# A nanobody against the Fe-S cluster assembly protein HesB

The surface that this nanobody covers on HesB, an Fe-S cluster assembly protein from Bacillaceae, is built from several β-strands, the side of a helix and neighbouring loops. It mixes aliphatic and aromatic side chains with charged ones, including a lysine on one strand and a pair of glutamates in a loop.

Target sequence: MHITPEAKQLINNILEEQEITGIRLYFKGISCEIPNIGLAFEEPFENDEMYEVDGVQVAMEASIVPYTNELMLDVHTTPYGPGLALVGAKEAE

Starting nanobody (VHH) sequence: QLQLVESGGGLVQAGGSMRLSCAASRNIDDAVLGWHRQAPGKQRELVAKIGVARTSYADSVKGRFTISRDNTKNTVYLQMNSLKVEDTAVYYCAALMAFEAKEYWGQGTQVTVSS

Backbone model:
Amino acid sequence: MHITPEAKQLINNILEEQEITGIRLYFKGISCEIPNIGLAFEEPFENDEMYEVDGVQVAMEASIVPYTNELMLDVHTTPYGPGLALVGAKEAE
Amino acid sequence: QLQLVESGGGLVQAGGSMRLSCAASRNIDDAVLGWHRQAPGKQRELVAKIGVARTSYADSVKGRFTISRDNTKNTVYLQMNSLKVEDTAVYYCAALMAFEAKEYWGQGTQVTVSS
Repeated sequence: MHITPEAKQLINNILEEQEITGIRLYFKGISCEIPNIGLAFEEPFENDEMYEVDGVQVAMEASIVPYTNELMLDVHTTPYGPGLALVGAKEAE
Repeated sequence: QLQLVESGGGLVQAGGSMRLSCAASRNIDDAVLGWHRQAPGKQRELVAKIGVARTSYADSVKGRFTISRDNTKNTVYLQMNSLKVEDTAVYYCAALMAFEAKEYWGQGTQVTVSS
């Protein structure tokens, strides 16, 4: 998993405002036999696996960890300003 | 935009109970949701917070207040029991929308606890 410098800055601003130490990735459901992965600005659960990704503390539910190796967390433009996107590593060609 | 609309506030006697509701105008499944309150002349304080499944509470309300969410209705609730005069405040709903990287706030609902 990678976090772009732009996403890291946006994340760090929120972590400071909310006074939390990192982000959490979790199982959100299955689509086309691939897990959907959610993001929350939330402290880790006791059974989460803990990682440091490009200088950001990331807690992951164990069930999704195998699917995160090629994920990228990037900034994208939304109607509400800069936001975050979880981008898959690549599609099969 | 996300609109948050609180309801359920009003006047209640000490020792009584009240339930607040906060309806969101769109999906909040990924949001960290919270109730905050601001008493006259005081700073706004976090009362209760609910993430995807985890709850936390301010010490002053622990054991008396319960936060819950119903994602099928895009709604967060605060059940307040054993109310005290000190609980008198404007109560605000907040939603931290992760992928928008933005926190949204309701306009608040007044809760008044009389002795």

All structures and outcomes here come from computation, not from measurement. Residues are numbered sequentially along each chain, without an antibody numbering scheme.

In the starting model, the binder's CDR1 loop meets target Tyr26, Lys28 and Tyr80, while CDR2 lies against Tyr26 and the loop from Glu42 to Phe45. CDR3 reaches the target's helix (Leu10, Ile14, Gln18), strands (Leu39, Leu84, Leu86) and loop residues Phe41 and Tyr80. Every substitution is in the binder, and each mutant is compared with the baseline, the best design up to that point.

1. Ala101Trp replaces a CDR3 alanine that rests against Leu10 of the target helix. The substitution is predicted to be strongly deleterious. No reliable pose emerges, so contacts cannot explain the result, although an indole may simply be too large for a space that suits a methyl group.

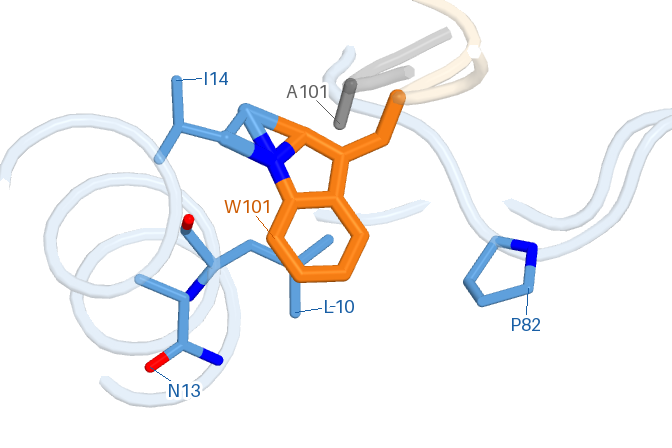
Ala101Trp, with the old side chain in gray, the new one in orange, and target Leu10, Asn13, Ile14 and Pro82 in blue. The close-ups each come from a single predicted structure, whose polar contacts are dashed; the description keeps to bonds found in a majority of the models.

2. Leu96Met alters a CDR3 leucine that touches target Ile14, Gln18 and Phe41. The predicted effect is neutral, and leucine stays. Methionine gives up Gln18 but still meets Ile14 and Phe41, so a flexible nonpolar chain of similar size appears to do the same job.

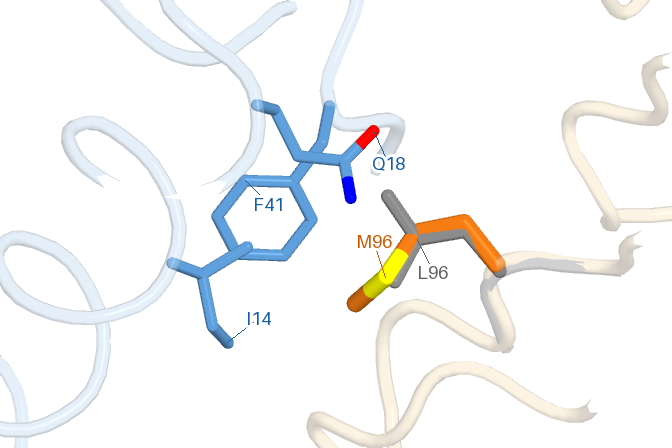
Leu96Met beside target Ile14, Gln18 and Phe41.

3. Phe99Trp enlarges a CDR3 ring that lies on target Leu39, Leu84 and Leu86, at a position whose backbone hydrogen-bonds to that of Leu84. This is predicted to be beneficial, and the mutant becomes the baseline. Tryptophan preserves those interactions and also reaches target Gly38 and Ala85. Its broader ring probably buries more of the nonpolar strand surface.

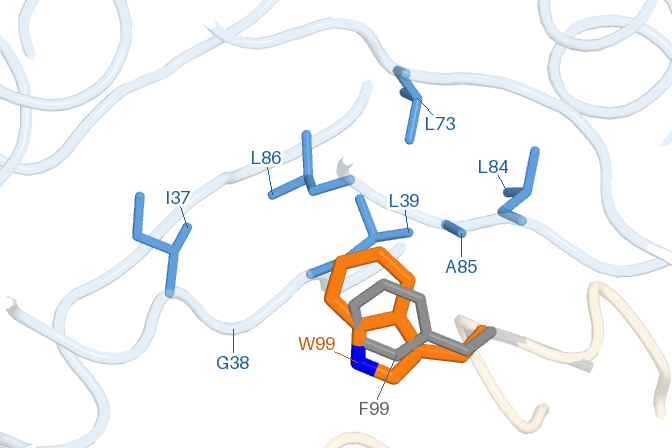
Phe99Trp among target Gly38, Leu39, Leu84, Ala85 and Leu86.

4. Arg54Ser shortens a CDR2 arginine that hydrogen-bonds to the backbone of target Glu43 and Pro44 and leans on Glu43 and Phe45. The change is predicted to be neutral and is not kept. Serine hydrogen-bonds to target Glu42 and still touches Phe45, while a backbone hydrogen bond from binder Gln1 to target Tyr80 disappears. Despite the acidity of this loop, a positive charge here seems to offer little net advantage.

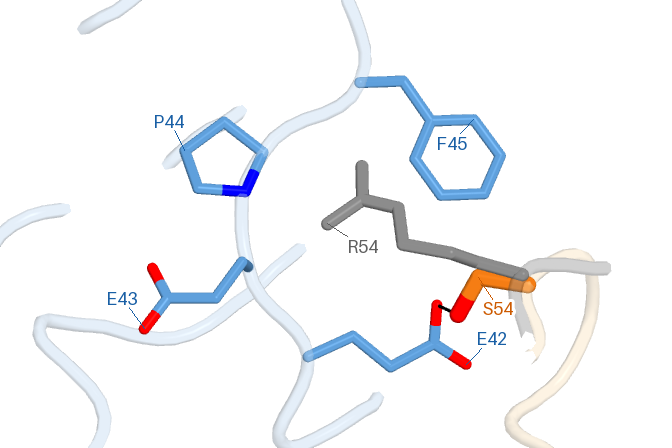
Arg54Ser at the target loop of Glu42, Glu43, Pro44 and Phe45.

5. Leu96Ile moves the branch point of the side chain that meets target Ile14, Gln18 and Phe41. The prediction is neutral, leaving the baseline unchanged. Isoleucine keeps Gln18 and Phe41 but loses Ile14, and binder Gln1 loses its bond to target Tyr80. Neither lost interaction appears essential.

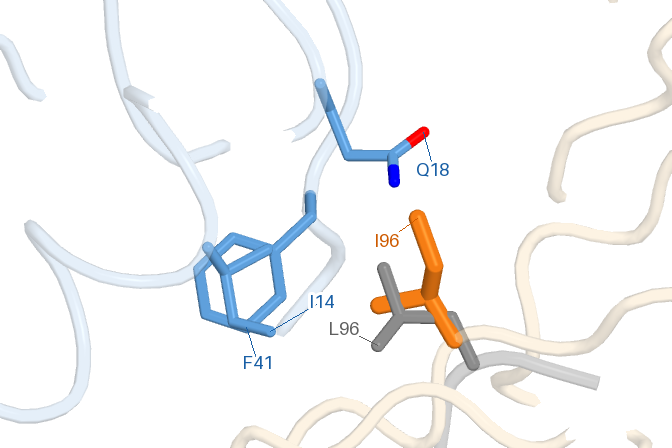
Leu96Ile with target Ile14, Gln18 and Phe41.

6. Ala98Ser adds a hydroxyl to a CDR3 alanine seated against target Leu39 and Phe41. It is predicted to be neutral, so alanine remains. Serine holds both contacts and hydrogen-bonds to the Leu39 backbone; elsewhere, target Tyr80 gains contact with binder Arg26 and loses its bond to binder Gln1. The new hydrogen bond may only repay the cost of removing water from the hydroxyl.

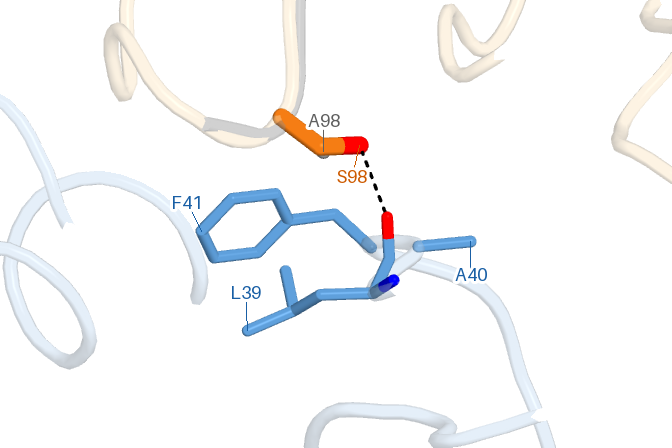
Ala98Ser next to target Leu39, Ala40 and Phe41.

7. Trp99Val puts a small, β-branched residue in place of the indole that covers target Gly38, Leu39, Leu84, Ala85 and Leu86. A strongly deleterious effect is predicted. Valine retains only the backbone hydrogen bond to Leu84, and is probably too short to cover the strands. Binder Arg26 gains packing and a hydrogen bond with target Tyr80, evidently without compensating, and binder Asp30 loses its packing against target Lys28.

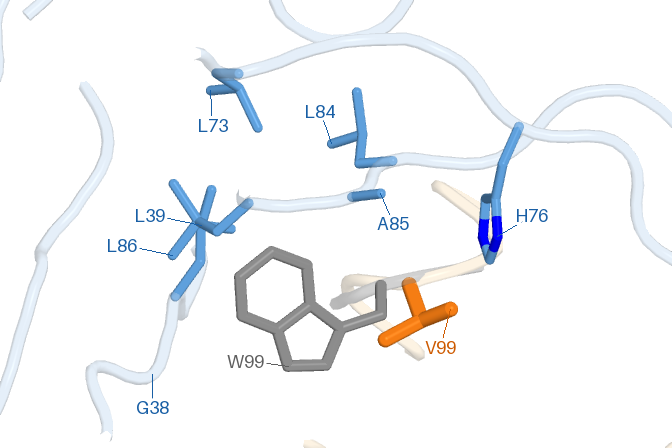
Trp99Val with target Gly38, Leu39, His76, Leu84 and Leu86.

8. Trp99Arg exchanges the same indole, with its contacts across the target strands, for a long cationic side chain. The substitution is predicted to be strongly deleterious. At this position only the backbone bond to target Leu84 survives, and binder Asp30 again loses packing against target Lys28. Length alone seems insufficient, as a charged group is a poor match for a leucine-rich patch.

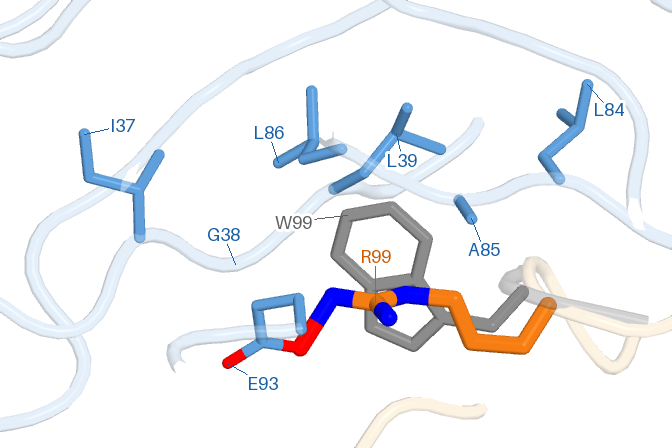
Trp99Arg with target Gly38, Leu39, Leu84, Leu86 and Glu93.

9. Leu96Ser places a small polar residue where leucine contacts target Ile14, Gln18 and Phe41. This is predicted to be deleterious. Serine forms a hydrogen bond to Gln18 but makes none of the former packing contacts, and among other shifts binder Ala53 parts from target Phe45. The likely cost is the loss of nonpolar contact, particularly with Phe41, which methionine and isoleucine both preserve.

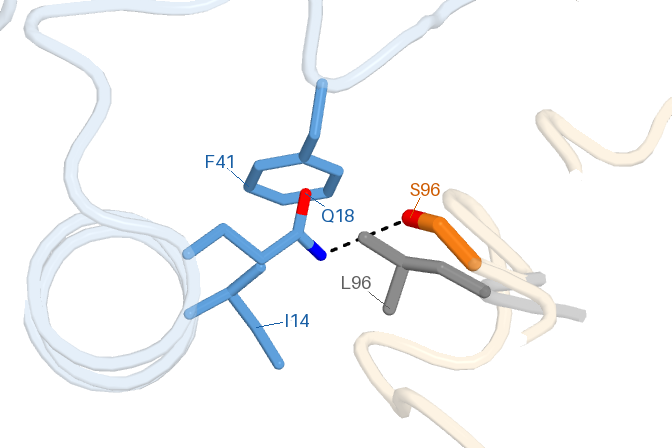
Leu96Ser facing target Ile14, Gln18 and Phe41.

10. Trp99Thr introduces a short, hydroxyl-bearing side chain where the indole spans target Gly38, Leu39 and Leu84 to Leu86. The predicted result is strongly deleterious. Threonine keeps the backbone bond to Leu84 and adds a backbone hydrogen bond to target His76, but the packing is gone. An extra polar interaction apparently cannot replace the buried ring.

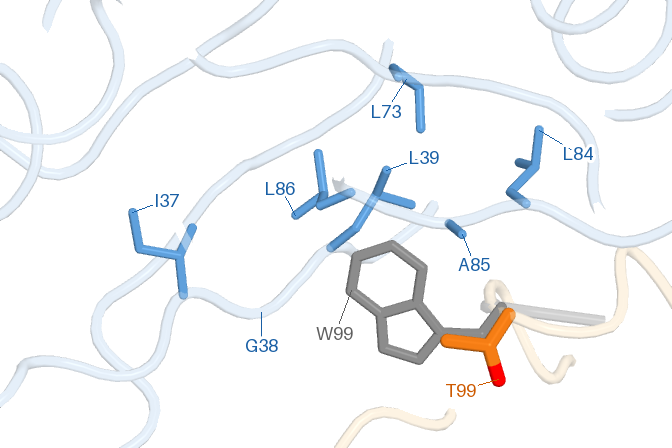
Trp99Thr near target Gly38, Leu39, Leu73, Leu84 and Leu86.

11. Leu96Val trims the side chain lying against target Ile14, Gln18 and Phe41. The change is predicted to be neutral, and leucine is retained. Like isoleucine, valine touches Gln18 and Phe41 without reaching Ile14. Exact shape seems to matter little here, provided that a nonpolar group meets Phe41.

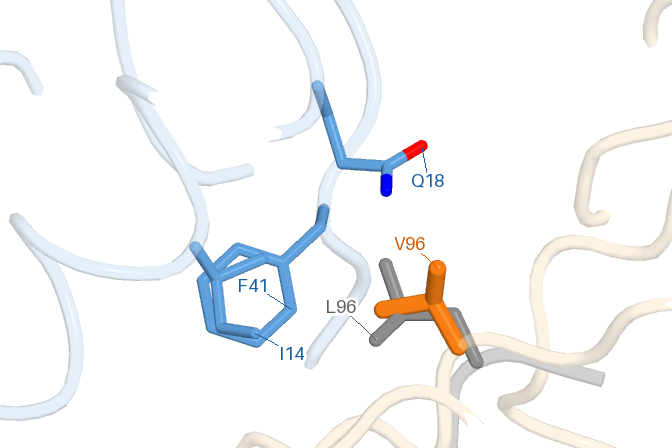
Leu96Val alongside target Ile14, Gln18 and Phe41.

12. Ala98Trp replaces the methyl group on target Leu39 and Phe41 with an indole, directly beside binder Trp99. It is predicted to be deleterious. The new tryptophan keeps both contacts, hydrogen-bonds to the Leu39 backbone and extends to target Leu84, Ala85 and Leu86. Binder Trp99, however, loses its packing against target Gly38, Leu39 and Leu84, while gaining a backbone hydrogen bond to His76. The two rings probably compete for one patch.

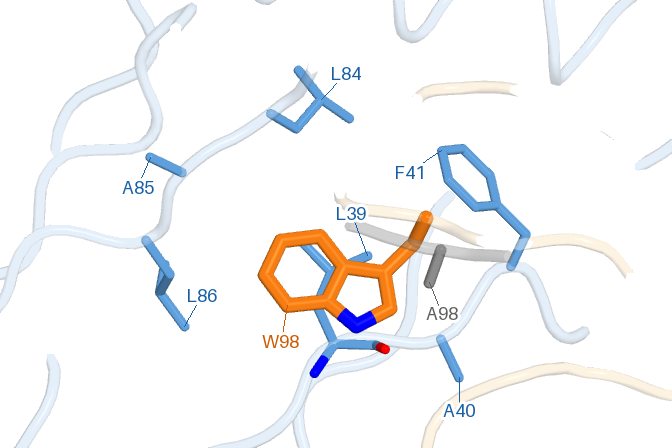
Ala98Trp with target Leu39, Phe41, Leu84, Ala85 and Leu86.

13. Trp99Ile sets a branched aliphatic residue in place of the ring on target Gly38, Leu39 and Leu84 to Leu86. The prediction is strongly deleterious. The complex cannot be modelled with confidence, leaving no contacts to interpret, but the outcome agrees with valine in suggesting that hydrophobicity alone is not enough.

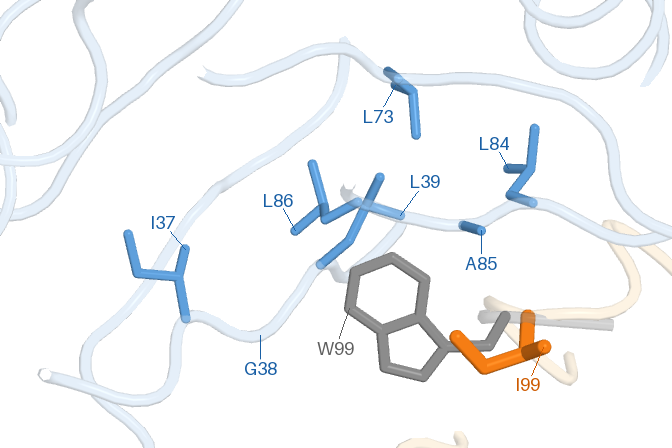
Trp99Ile with target Ile37, Gly38, Leu39, Leu84 and Leu86.

14. Arg54Ile removes the arginine that bonds to the backbone of target Glu43 and Pro44 and rests on Glu43 and Phe45. The substitution is predicted to be beneficial, and it joins Phe99Trp in the baseline. Isoleucine fits against target Glu42, Glu43 and Phe45, and both it and binder Ala53 gain backbone hydrogen bonds to Glu42. A compact nonpolar side chain may let CDR2 settle against the loop, leaving the main chain to supply the polar interactions.

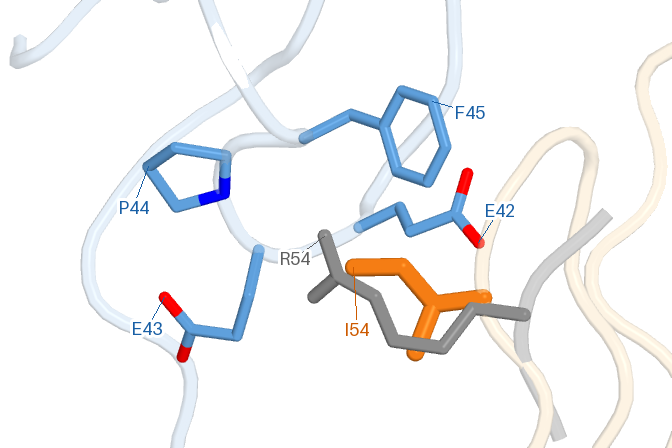
Arg54Ile beside target Glu42, Glu43, Pro44 and Phe45.

15. Ile54Phe brings an aromatic ring to the position that now contacts target Glu42, Glu43 and Phe45. A deleterious effect is predicted. Phenylalanine touches only Glu42 and loses the backbone hydrogen bond to it, although binder Asp29 gains contact with target Lys28. The rigid ring seems to fit this loop less well than isoleucine does.

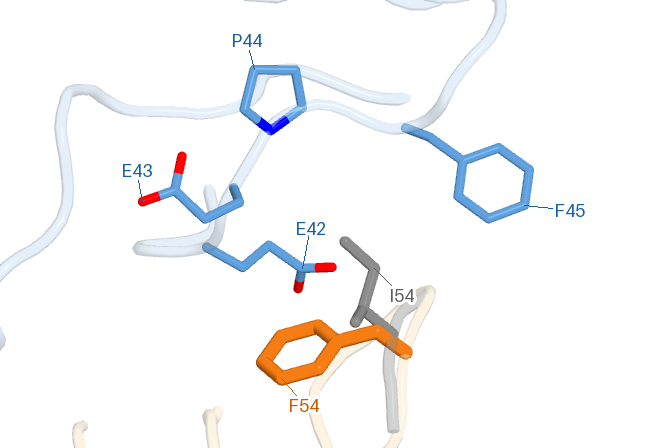
Ile54Phe with target Glu42, Glu43, Pro44 and Phe45.

16. Trp99Leu substitutes leucine for the indole lying over target Gly38, Leu39 and Leu84 to Leu86. This is predicted to be deleterious. Leucine keeps both the backbone bond and the packing with Leu84, but loses the rest. That remnant may explain why the penalty is milder than for valine, threonine or arginine, though those mutants are compared with an earlier baseline.

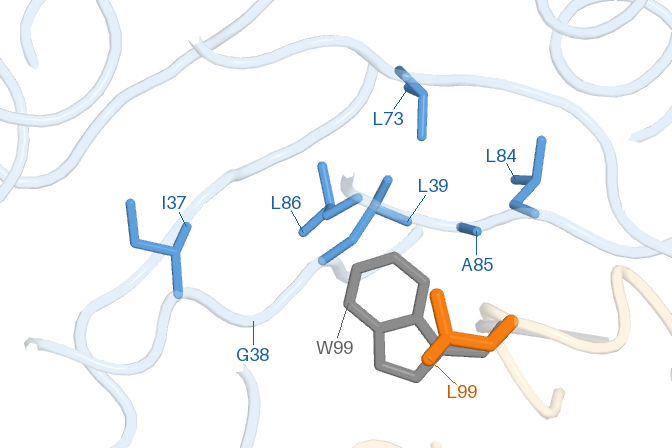
Trp99Leu among target Gly38, Leu39, Leu84, Ala85 and Leu86.

17. Ile54Leu swaps one isomer for another against target Glu42, Glu43 and Phe45. The predicted effect is neutral, and isoleucine stays. Leucine reproduces all these contacts and the backbone hydrogen bond to Glu42, suggesting that aliphatic character and size count for more than the branch point.

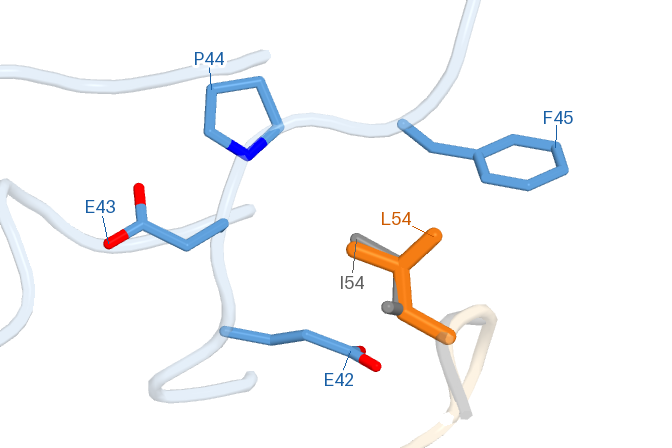
Ile54Leu next to target Glu42, Glu43, Pro44 and Phe45.

18. Gly51Met adds a side chain to a CDR2 glycine that only grazes target Glu42. It is predicted to be strongly deleterious. Methionine reaches target Tyr26 and Phe45, but binder Val52 and Ala53 lose their backbone hydrogen bonds to Glu42, and binder Ile54 loses contact with target Glu43. Glycine probably provides the room or backbone conformation that CDR2 needs to lie close to the target.

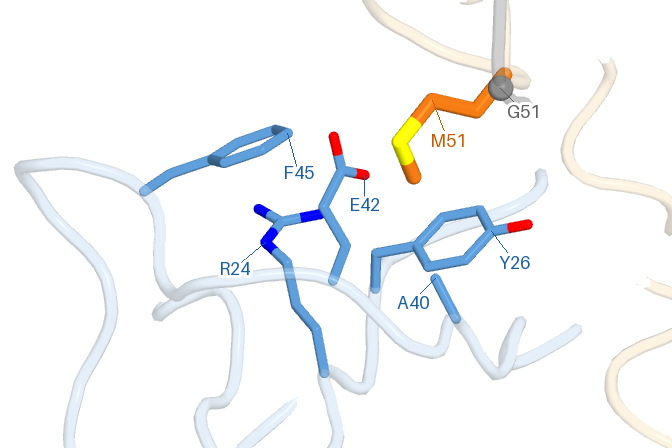
Gly51Met, with the old binder laid onto the new pose, near target Arg24, Tyr26, Ala40, Glu42 and Phe45.

19. Val52Lys changes a CDR2 valine that sits on target Tyr26 and Ala40 and makes a backbone hydrogen bond to Glu42. The substitution is predicted to be deleterious. Lysine keeps Tyr26 and the hydrogen bond but loses Ala40. A long, charged chain likely fills this small nonpolar site less well.

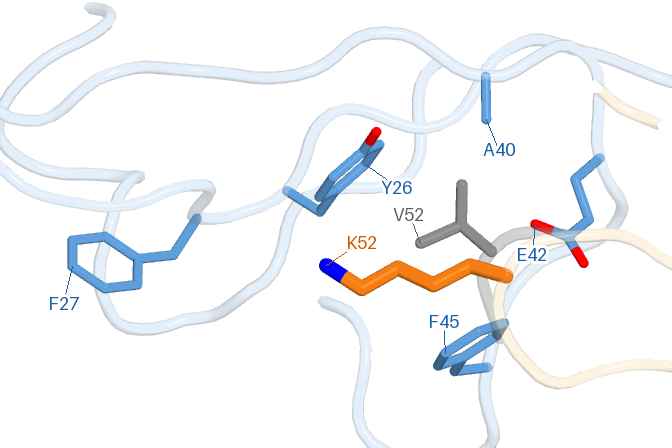
Val52Lys with target Tyr26, Phe27, Ala40, Glu42 and Phe45.

The best design overall is Phe99Trp/Arg54Ile. It is predicted to bind better than the starting nanobody, and its interface is modelled with moderate confidence.

Final sequence: QLQLVESGGGLVQAGGSMRLSCAASRNIDDAVLGWHRQAPGKQRELVAKIGVAITSYADSVKGRFTISRDNTKNTVYLQMNSLKVEDTAVYYCAALMAWEAKEYWGQGTQVTVSS

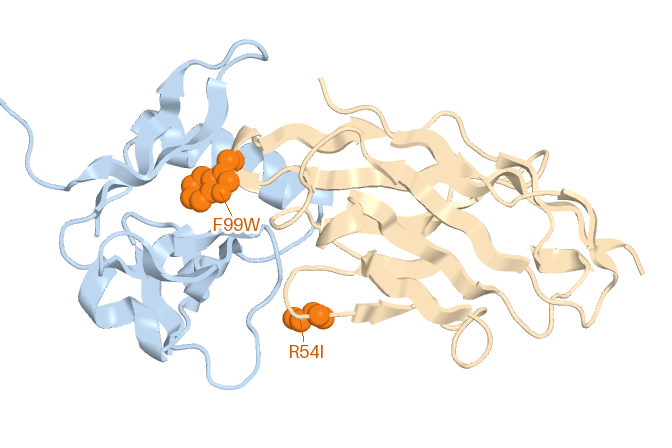
The whole final complex, with the target in pale blue, the binder in pale orange and the side chains from Phe99Trp/Arg54Ile as orange spheres.

The predictions favor a binder that covers the nonpolar strands of HesB with CDR3 and lays CDR2 closely against its acidic loop. In CDR3, position 99 calls for a broad aromatic ring over target Gly38, Leu39 and Leu84 to Leu86, with tryptophan preferred to phenylalanine. Position 96 accepts leucine, methionine, isoleucine or valine against target Phe41. Positions 98 and 101 are best kept small, with alanine or serine at the first and alanine at the second.

In CDR2, the predictions favor glycine at 51, valine at 52 and isoleucine or leucine at 54, an arrangement that supports backbone hydrogen bonds to target Glu42. The final model also has a salt bridge from binder Asp30 to target Lys28 and a hydrogen bond from binder Glu103 to target Gln18, though no mutant tests their value. The choices to avoid are aliphatic, polar or charged residues at 99, serine at 96, lysine at 52, phenylalanine at 54, and bulky side chains at 51, 98 or 101. On this surface, a new contact is unlikely to help if it dislodges a well-placed neighbour.